The target was a molybdenum-pterin-binding protein from Campylobacter: MIRARINEILQKDGIHSVGFIAGGIKLRGVFLQLSSELKVGSEVYVGFKSTDVLLSREALSGVSSENEIHGKIMSLSLGEILCTLRFEGKISFDVLISAHSAQELALREGDEVFAYISATAIYIEKYDND

The starting design was an 85-residue minibinder: GAEKILQDMKQELKDLLDLAPQEGYPNKKFQKEFAKTLKKVGKLLKKVEKEYPGNKKAVRLARIYFALVQQMADNAEYIVQRANQ

A model of the two together, with the target as the first chain:
Amino acid sequence: MIRARINEILQKDGIHSVGFIAGGIKLRGVFLQLSSELKVGSEVYVGFKSTDVLLSREALSGVSSENEIHGKIMSLSLGEILCTLRFEGKISFDVLISAHSAQELALREGDEVFAYISATAIYIEKYDND
Amino acid sequence: GAEKILQDMKQELKDLLDLAPQEGYPNKKFQKEFAKTLKKVGKLLKKVEKEYPGNKKAVRLARIYFALVQQMADNAEYIVQRANQ
């Protein structure tokens, strides 16, 4: 779970675009509805699936996965088909990618990488009323 | 009209979210209520498609609404399964 504060809520065509501050960085999520209790200034816990993370060795431009986090691979477990790893940066999370992609990128513990998550992949796991 | 059905789709999700425990989604009771909500929203999508097929914006929005509710349901299942290990 990643602790975040809502700093912006935009609505168009019945859909909400929500800006968060987490670990000092901006994230953006898209939601059809928000709980009635949520407003700008609300503290929440957000997350995303480990399978929804795109990793790159270089910063990308012209990509739709708009949530960019720079960080390090703190641990990595390479299986025959799948690779799991722990990403740590301003926010930290688990990543699951194919073993083939991990090998093509030559990913190793200690590497600095960029993580990209689509705004549509962000979920609100719980909210903090304090 | 089609707008009423779109609002009903949003209202079903809003009613569900207003019942959410203050600690979030990670319980089986809430997941069961989410499955019921997804079913109701799916019926409303089909209603828009059948009754207003020429209203392309409404059909597009109904499909987007359903996709967003389905993704929220999948995320809720992921959270519950992660909590159970």

The site ran from target D13, G14 and I15 across L32 and Q33 to K49 and the stretch from T120 to E125. Binder helix 1 lay against target Q33, while helix 3 spanned the site, with salt bridges to target D13 and E125. All structures and binding outcomes here were computed from models, not measured. Each mutant was built on the best design so far, the incumbent.

## Mutant 1

L13T/K14R/R82H was scored against the incumbent, and its predicted binding was judged worse. Binder T13 kept the leucine's contacts, and R14 added hydrogen bonds to target Q33 and L34. However, binder H82 lost the arginine's salt bridge to target E125 and hydrogen bond to Y123. Three backbone hydrogen bonds elsewhere also went, and these losses probably outweighed the gains.

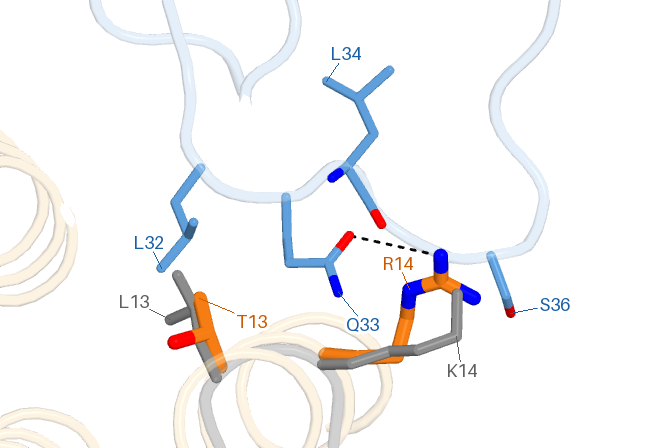
K14R and L13T near target L32, Q33, L34 and S36, with old side chains gray, new ones orange and target residues blue. In every panel, a dashed line is a polar contact in that particular model; only those that persist from model to model count as bonds in the text.

## Mutant 2

With Q22I/K57R/Y78E, the binder's hold was predicted to loosen greatly. The model could not place it reliably, so only the old contacts offered clues. Isoleucine could not reproduce binder Q22's hydrogen bond to target N129, and glutamate removed the ring that had rested on target K49 and Y123.

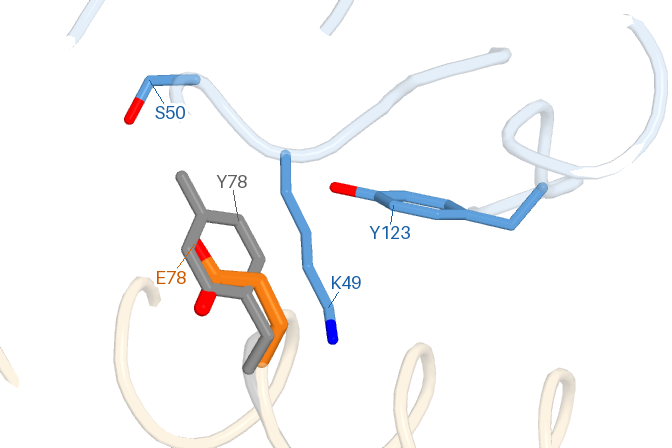
Y78E beside target K49, S50 and Y123.

## Mutant 3

Benchmarked against the incumbent, E23D/Y78L/R82E ranked far lower for predicted binding, with no dependable docking. Binder E23 had only grazed target K126. Likelier problems were the lost ring at binder 78 and the charge reversal at 82, which would make target E125's partner repel it.

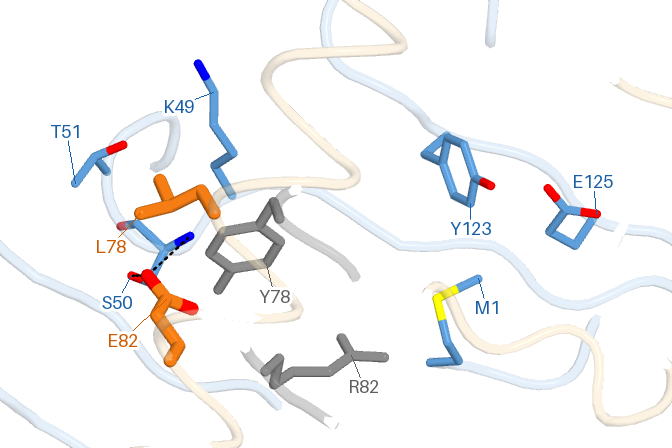
Y78L and R82E near target K49, Y123 and E125.

## Mutant 4

D18Y/K57Y was predicted to give a much poorer binder, and its placement was uncertain. Binder D18 had hydrogen-bonded to target S36, and K57 had paired with target D13. Two bulky, neutral rings presumably suited these polar contacts badly.

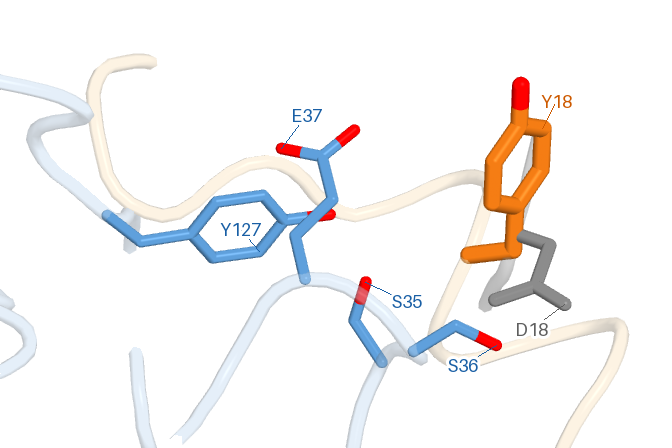
D18Y laid onto the earlier design's pose, near target S35, S36, E37 and Y127.

## Mutant 5

K14E/L17P/R82Q was judged far worse in predicted binding, and no convincing complex emerged. Binder K14 and L17 had both leaned on target Q33, and proline may have distorted their helix. Glutamine at binder 82 also removed the charge facing target E125.

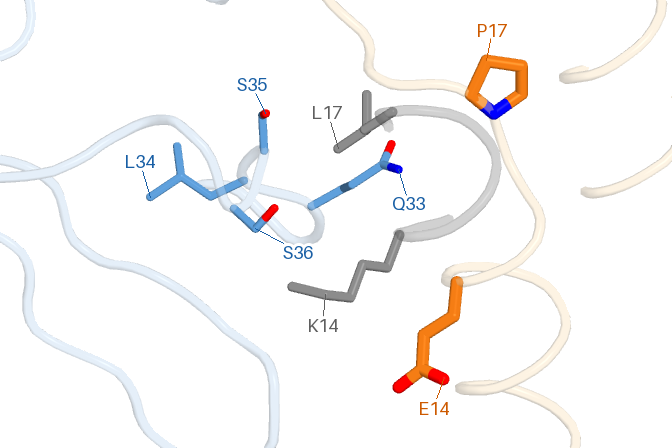
L17P and K14E beside target Q33, L34, S35 and S36.

## Mutant 6

With A20L/Y25F/V69Q, the predicted grip weakened sharply and the binding mode was unresolved. Binder A20 and V69 had only brushed the target, while Y25 had packed on target I124 and bonded to E125 backbone to backbone, which phenylalanine could also do. The contacts did not explain the drop.

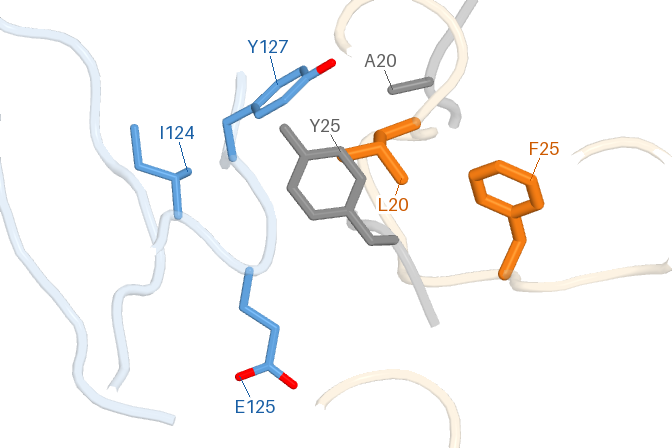
Y25F and A20L laid onto the earlier design's pose, near target I124, E125 and Y127.

## Mutant 7

Q22T/Y65F ranked far below the incumbent for predicted binding, without a trustworthy orientation. Binder Y65 had covered target I15 and L32 while hydrogen-bonding to the D13 backbone, and phenylalanine lacks the hydroxyl for that bond. Shortening binder Q22 may also have cost its reach to target N129.

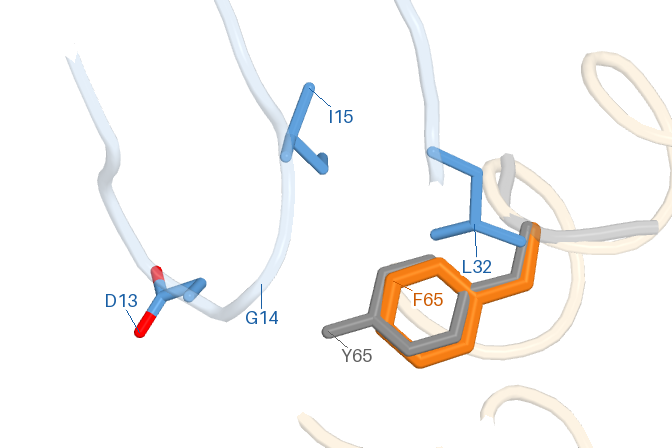
Y65F among target D13, G14, I15 and L32.

## Mutant 8

M72E/N75H/R82K was predicted to make a much better binder. Binder N75 had packed only on target Y123, whereas H75 also reached A121, plausibly filling the site better. Binder E72 now brushed target F31, and Y78 gained a hydrogen bond to the target S50 backbone. The improvement came even though binder K82 lost the arginine's bonds and Y25 its backbone bond to target E125. All three substitutions were carried forward, with none individually creditable.

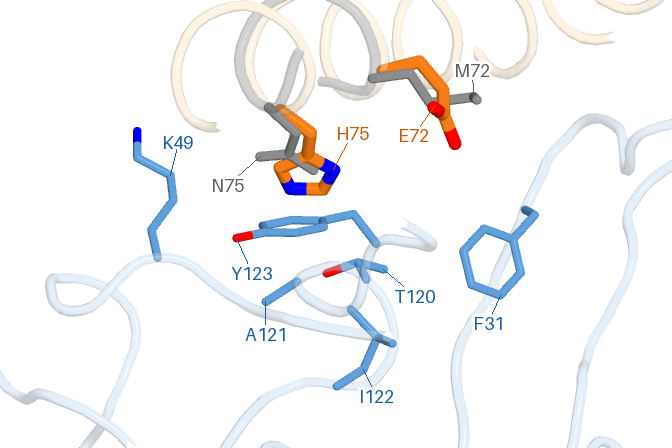
N75H and M72E near target F31, T120, A121 and Y123.

## Mutant 9

K10Q/L17I/L61V was scored far worse than the new incumbent for predicted binding, and could not be docked with confidence. Binder K10 had touched target G14, L32 and Q33, L17 had touched Q33, and L61 D13. Both leucines became beta-branched residues, which favor helices less and may have packed differently.

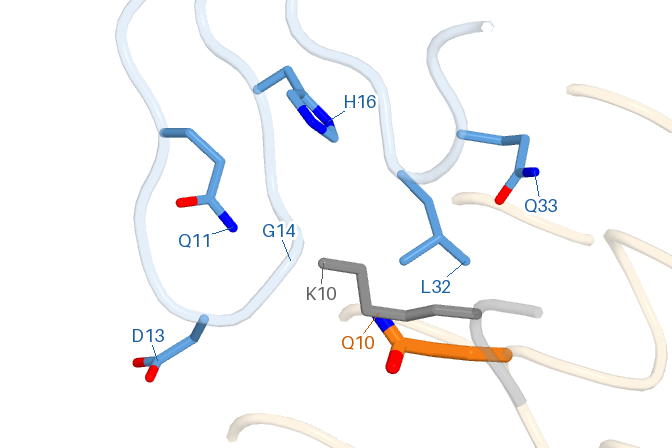
K10Q near target G14, L32 and Q33.

## Mutant 10

With K14H/Y78F/K82Q, the modelled hold loosened drastically, leaving no clear pose. Phenylalanine could not make binder Y78's hydrogen bond to target S50, histidine altered binder K14's contact with target Q33, and Q82 was uncharged. Any of these could have contributed.

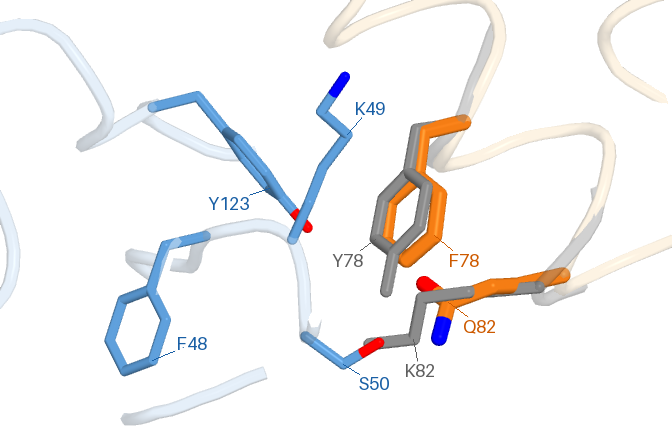
Y78F and K82Q near target K49, S50 and Y123.

## Mutant 11

Against the incumbent, P21I/K57E ranked lower for predicted binding. Binder I21 added target S35 and E37 to the proline's contact with Y127. But binder E57 put a negative charge beside target D13, where lysine had made a salt bridge, and Y78 lost its bond to target S50. Repulsion probably outweighed the extra packing.

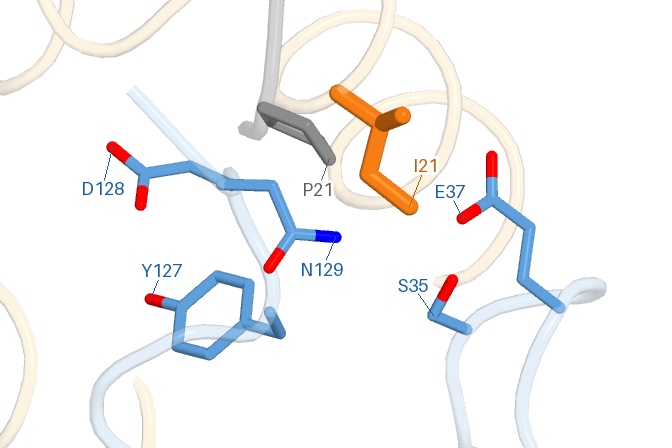
P21I beside target S35, E37 and Y127.

## Mutant 12

H75N/Y78H was predicted to leave a poorer binder. Restoring asparagine at binder 75 gave up target A121. Binder H78 still packed on target K49 and Y123 but did not bond to S50. Both smaller side chains seemed to cover this patch less well.

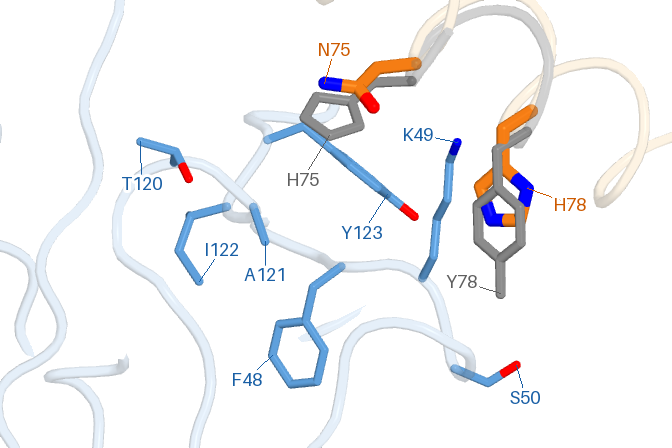
Y78H and H75N near target K49, S50, A121 and Y123.

## Mutant 13

L68W/Q71D/H75L was judged far worse in computed binding, with no reliable arrangement of the chains. Tryptophan may have crowded binder L68's spot on target I15 and L32. Aspartate could not donate binder Q71's hydrogen bond to the target T120 backbone, and leucine replaced the ring against target A121 and Y123.

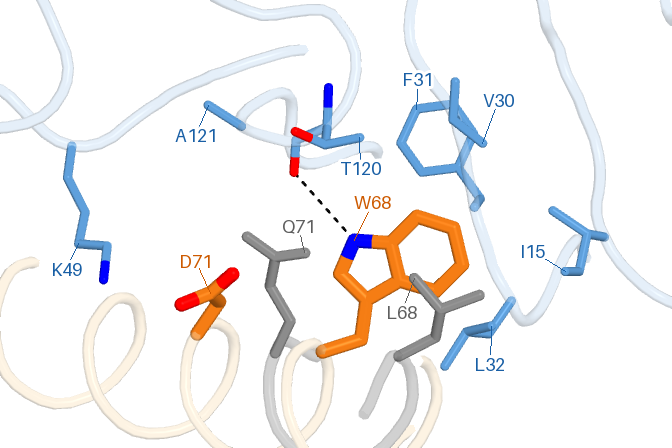
L68W and Q71D near target I15, L32 and T120.

## Mutant 14

With L17W/L61K/Y65K, the predicted hold slackened severely and the docking was doubtful. Tryptophan added bulk at binder 17, by target Q33. Lysines at binder 61 and 65 might have complemented target D13, but the latter probably made a poor cover for hydrophobic target I15 and L32.

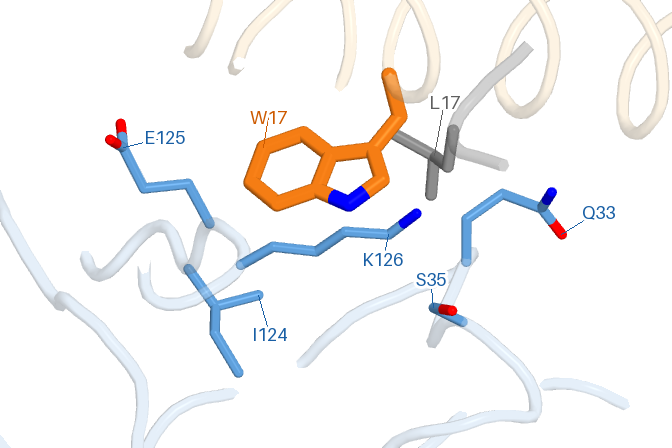
L17W near target Q33, S35 and I124.

## Mutant 15

K10M/L68F ranked far lower than the incumbent for predicted binding. Binder M10 kept only packing on target G14, losing the hydrogen bonds at that position. Binder F68 traded target I15 for V30 and F31 while keeping L32. Binder Y65 also left target I15 and H75 left A121, suggesting that helix 3 had shifted.

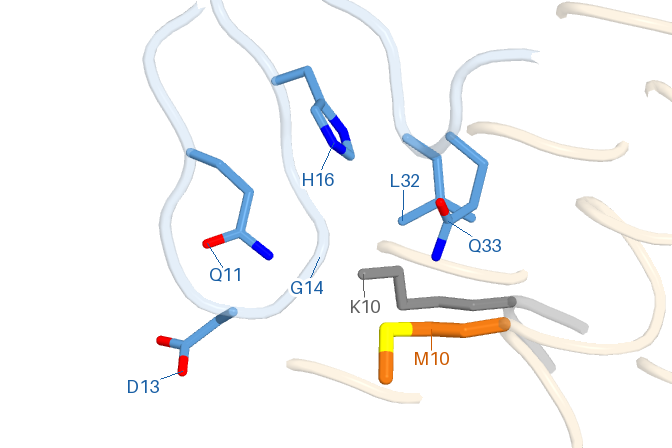
K10M near target G14, L32 and Q33.

## Mutant 16

L19K/P21A/F66Y was predicted to yield a better binder, and all three substitutions were kept. Binder 19 and 66 made no lasting target contact before or after, and A21 touched target Y127 as proline had. Binder L17 and D18 gained packing on target S35 and S36, respectively. Removing proline may have relaxed helix 1, but the changed residues' own contacts did not explain the gain.

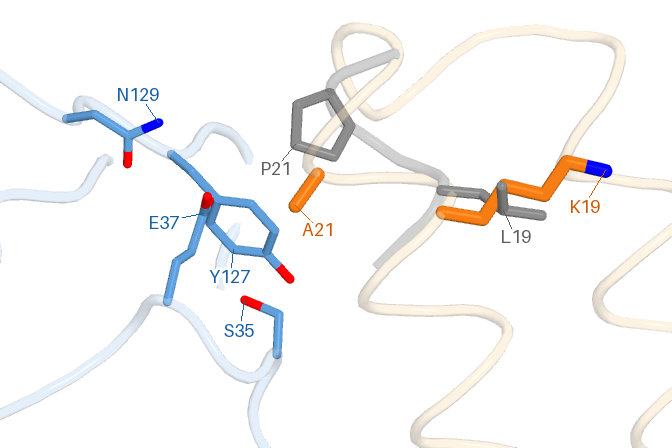
P21A and L19K with target S35, E37, Y127 and N129.

## Mutant 17

Y65F/D74Y was scored against this incumbent, and its predicted binding was far worse. Binder F65 still covered target I15 and L32 but lost the D13 backbone bond, and binder L61 slipped off that same aspartate. D74Y reduced a salt bridge with target K49 to a glancing contact. Retained packing apparently could not compensate for two lost polar anchors.

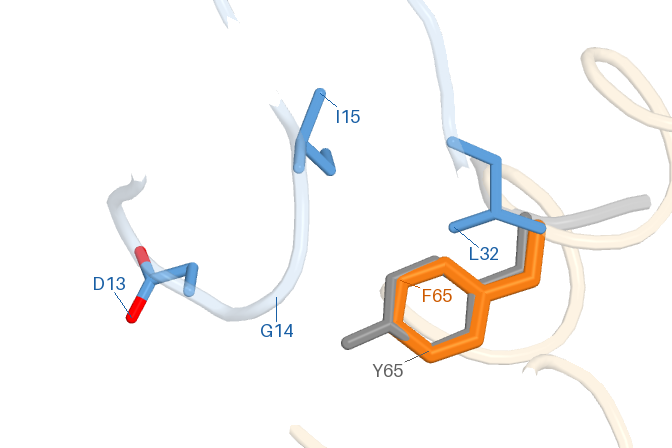
Y65F beside target D13, G14, I15 and L32.

## Mutant 18

With K10S/N27L, the binder's hold was predicted to tighten. Binder S10 gave up target G14, kept L32 and the backbone bond to Q33, and added a second hydrogen bond to Q33. Binder L27, like the asparagine, made no steady contact. Binder E72 gained packing on target F31 and L32 and a bond to the L32 backbone, while L17 and D18 lost contacts along target L34 to S36. Small, polar serine may have allowed closer seating than lysine, glutamine or methionine. Both substitutions were carried forward.

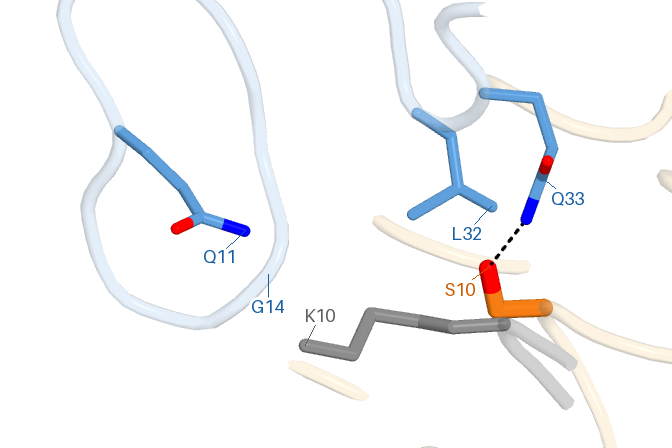
K10S near target Q11, G14, L32 and Q33.

## Mutant 19

Benchmarked against the incumbent, I64M/H75M ranked far lower for predicted binding. Binder M64 packed on target I15, which isoleucine had only grazed, and M75 added target K49 to the histidine's contacts. Yet binder K82 lost the salt bridge to target E125 that it made in the incumbent. That loss, or exchanging a rigid polar ring for a flexible chain, may have outweighed the added packing.

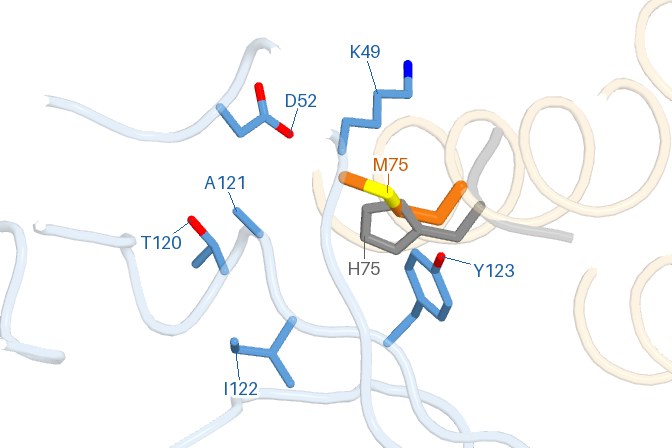
H75M near target K49, A121 and Y123.

## The best design and what the predictions favored

Mutant 18 was the overall best, with a confidently modelled interface and far better predicted binding than the start. It carried K10S/L19K/P21A/N27L/F66Y/M72E/N75H/R82K: GAEKILQDMSQELKDLLDKAAQEGYPLKKFQKEFAKTLKKVGKLLKKVEKEYPGNKKAVRLARIYYALVQQEADHAEYIVQKANQ

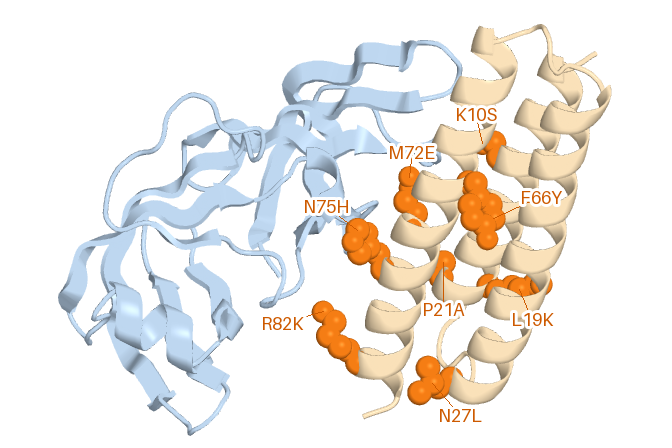
The final complex, with the target pale blue, the binder pale orange and side chains differing from the start as orange spheres.

Since substitutions always came in groups, these preferences are inferences. The predictions favored a helix 3 that covered target I15 and L32 with binder Y65 and L68, and target Y123 with H75, Y78 and I79. Complementary charges held its edges: binder K57 against target D13, D74 against K49, and K82 against E125. Hydrogen bonds to the target backbone came from binder Y65, Q71 and E72. On helix 1, a small polar residue at binder 10 suited target Q33, alongside packing from L13, K14 and L17.

The predictions argued against acids facing target D13 or E125, removing the hydroxyl at binder 65, enlarging L68, and replacing H75 or Y78. Extra packing did not rescue mutants that also gave up a salt bridge.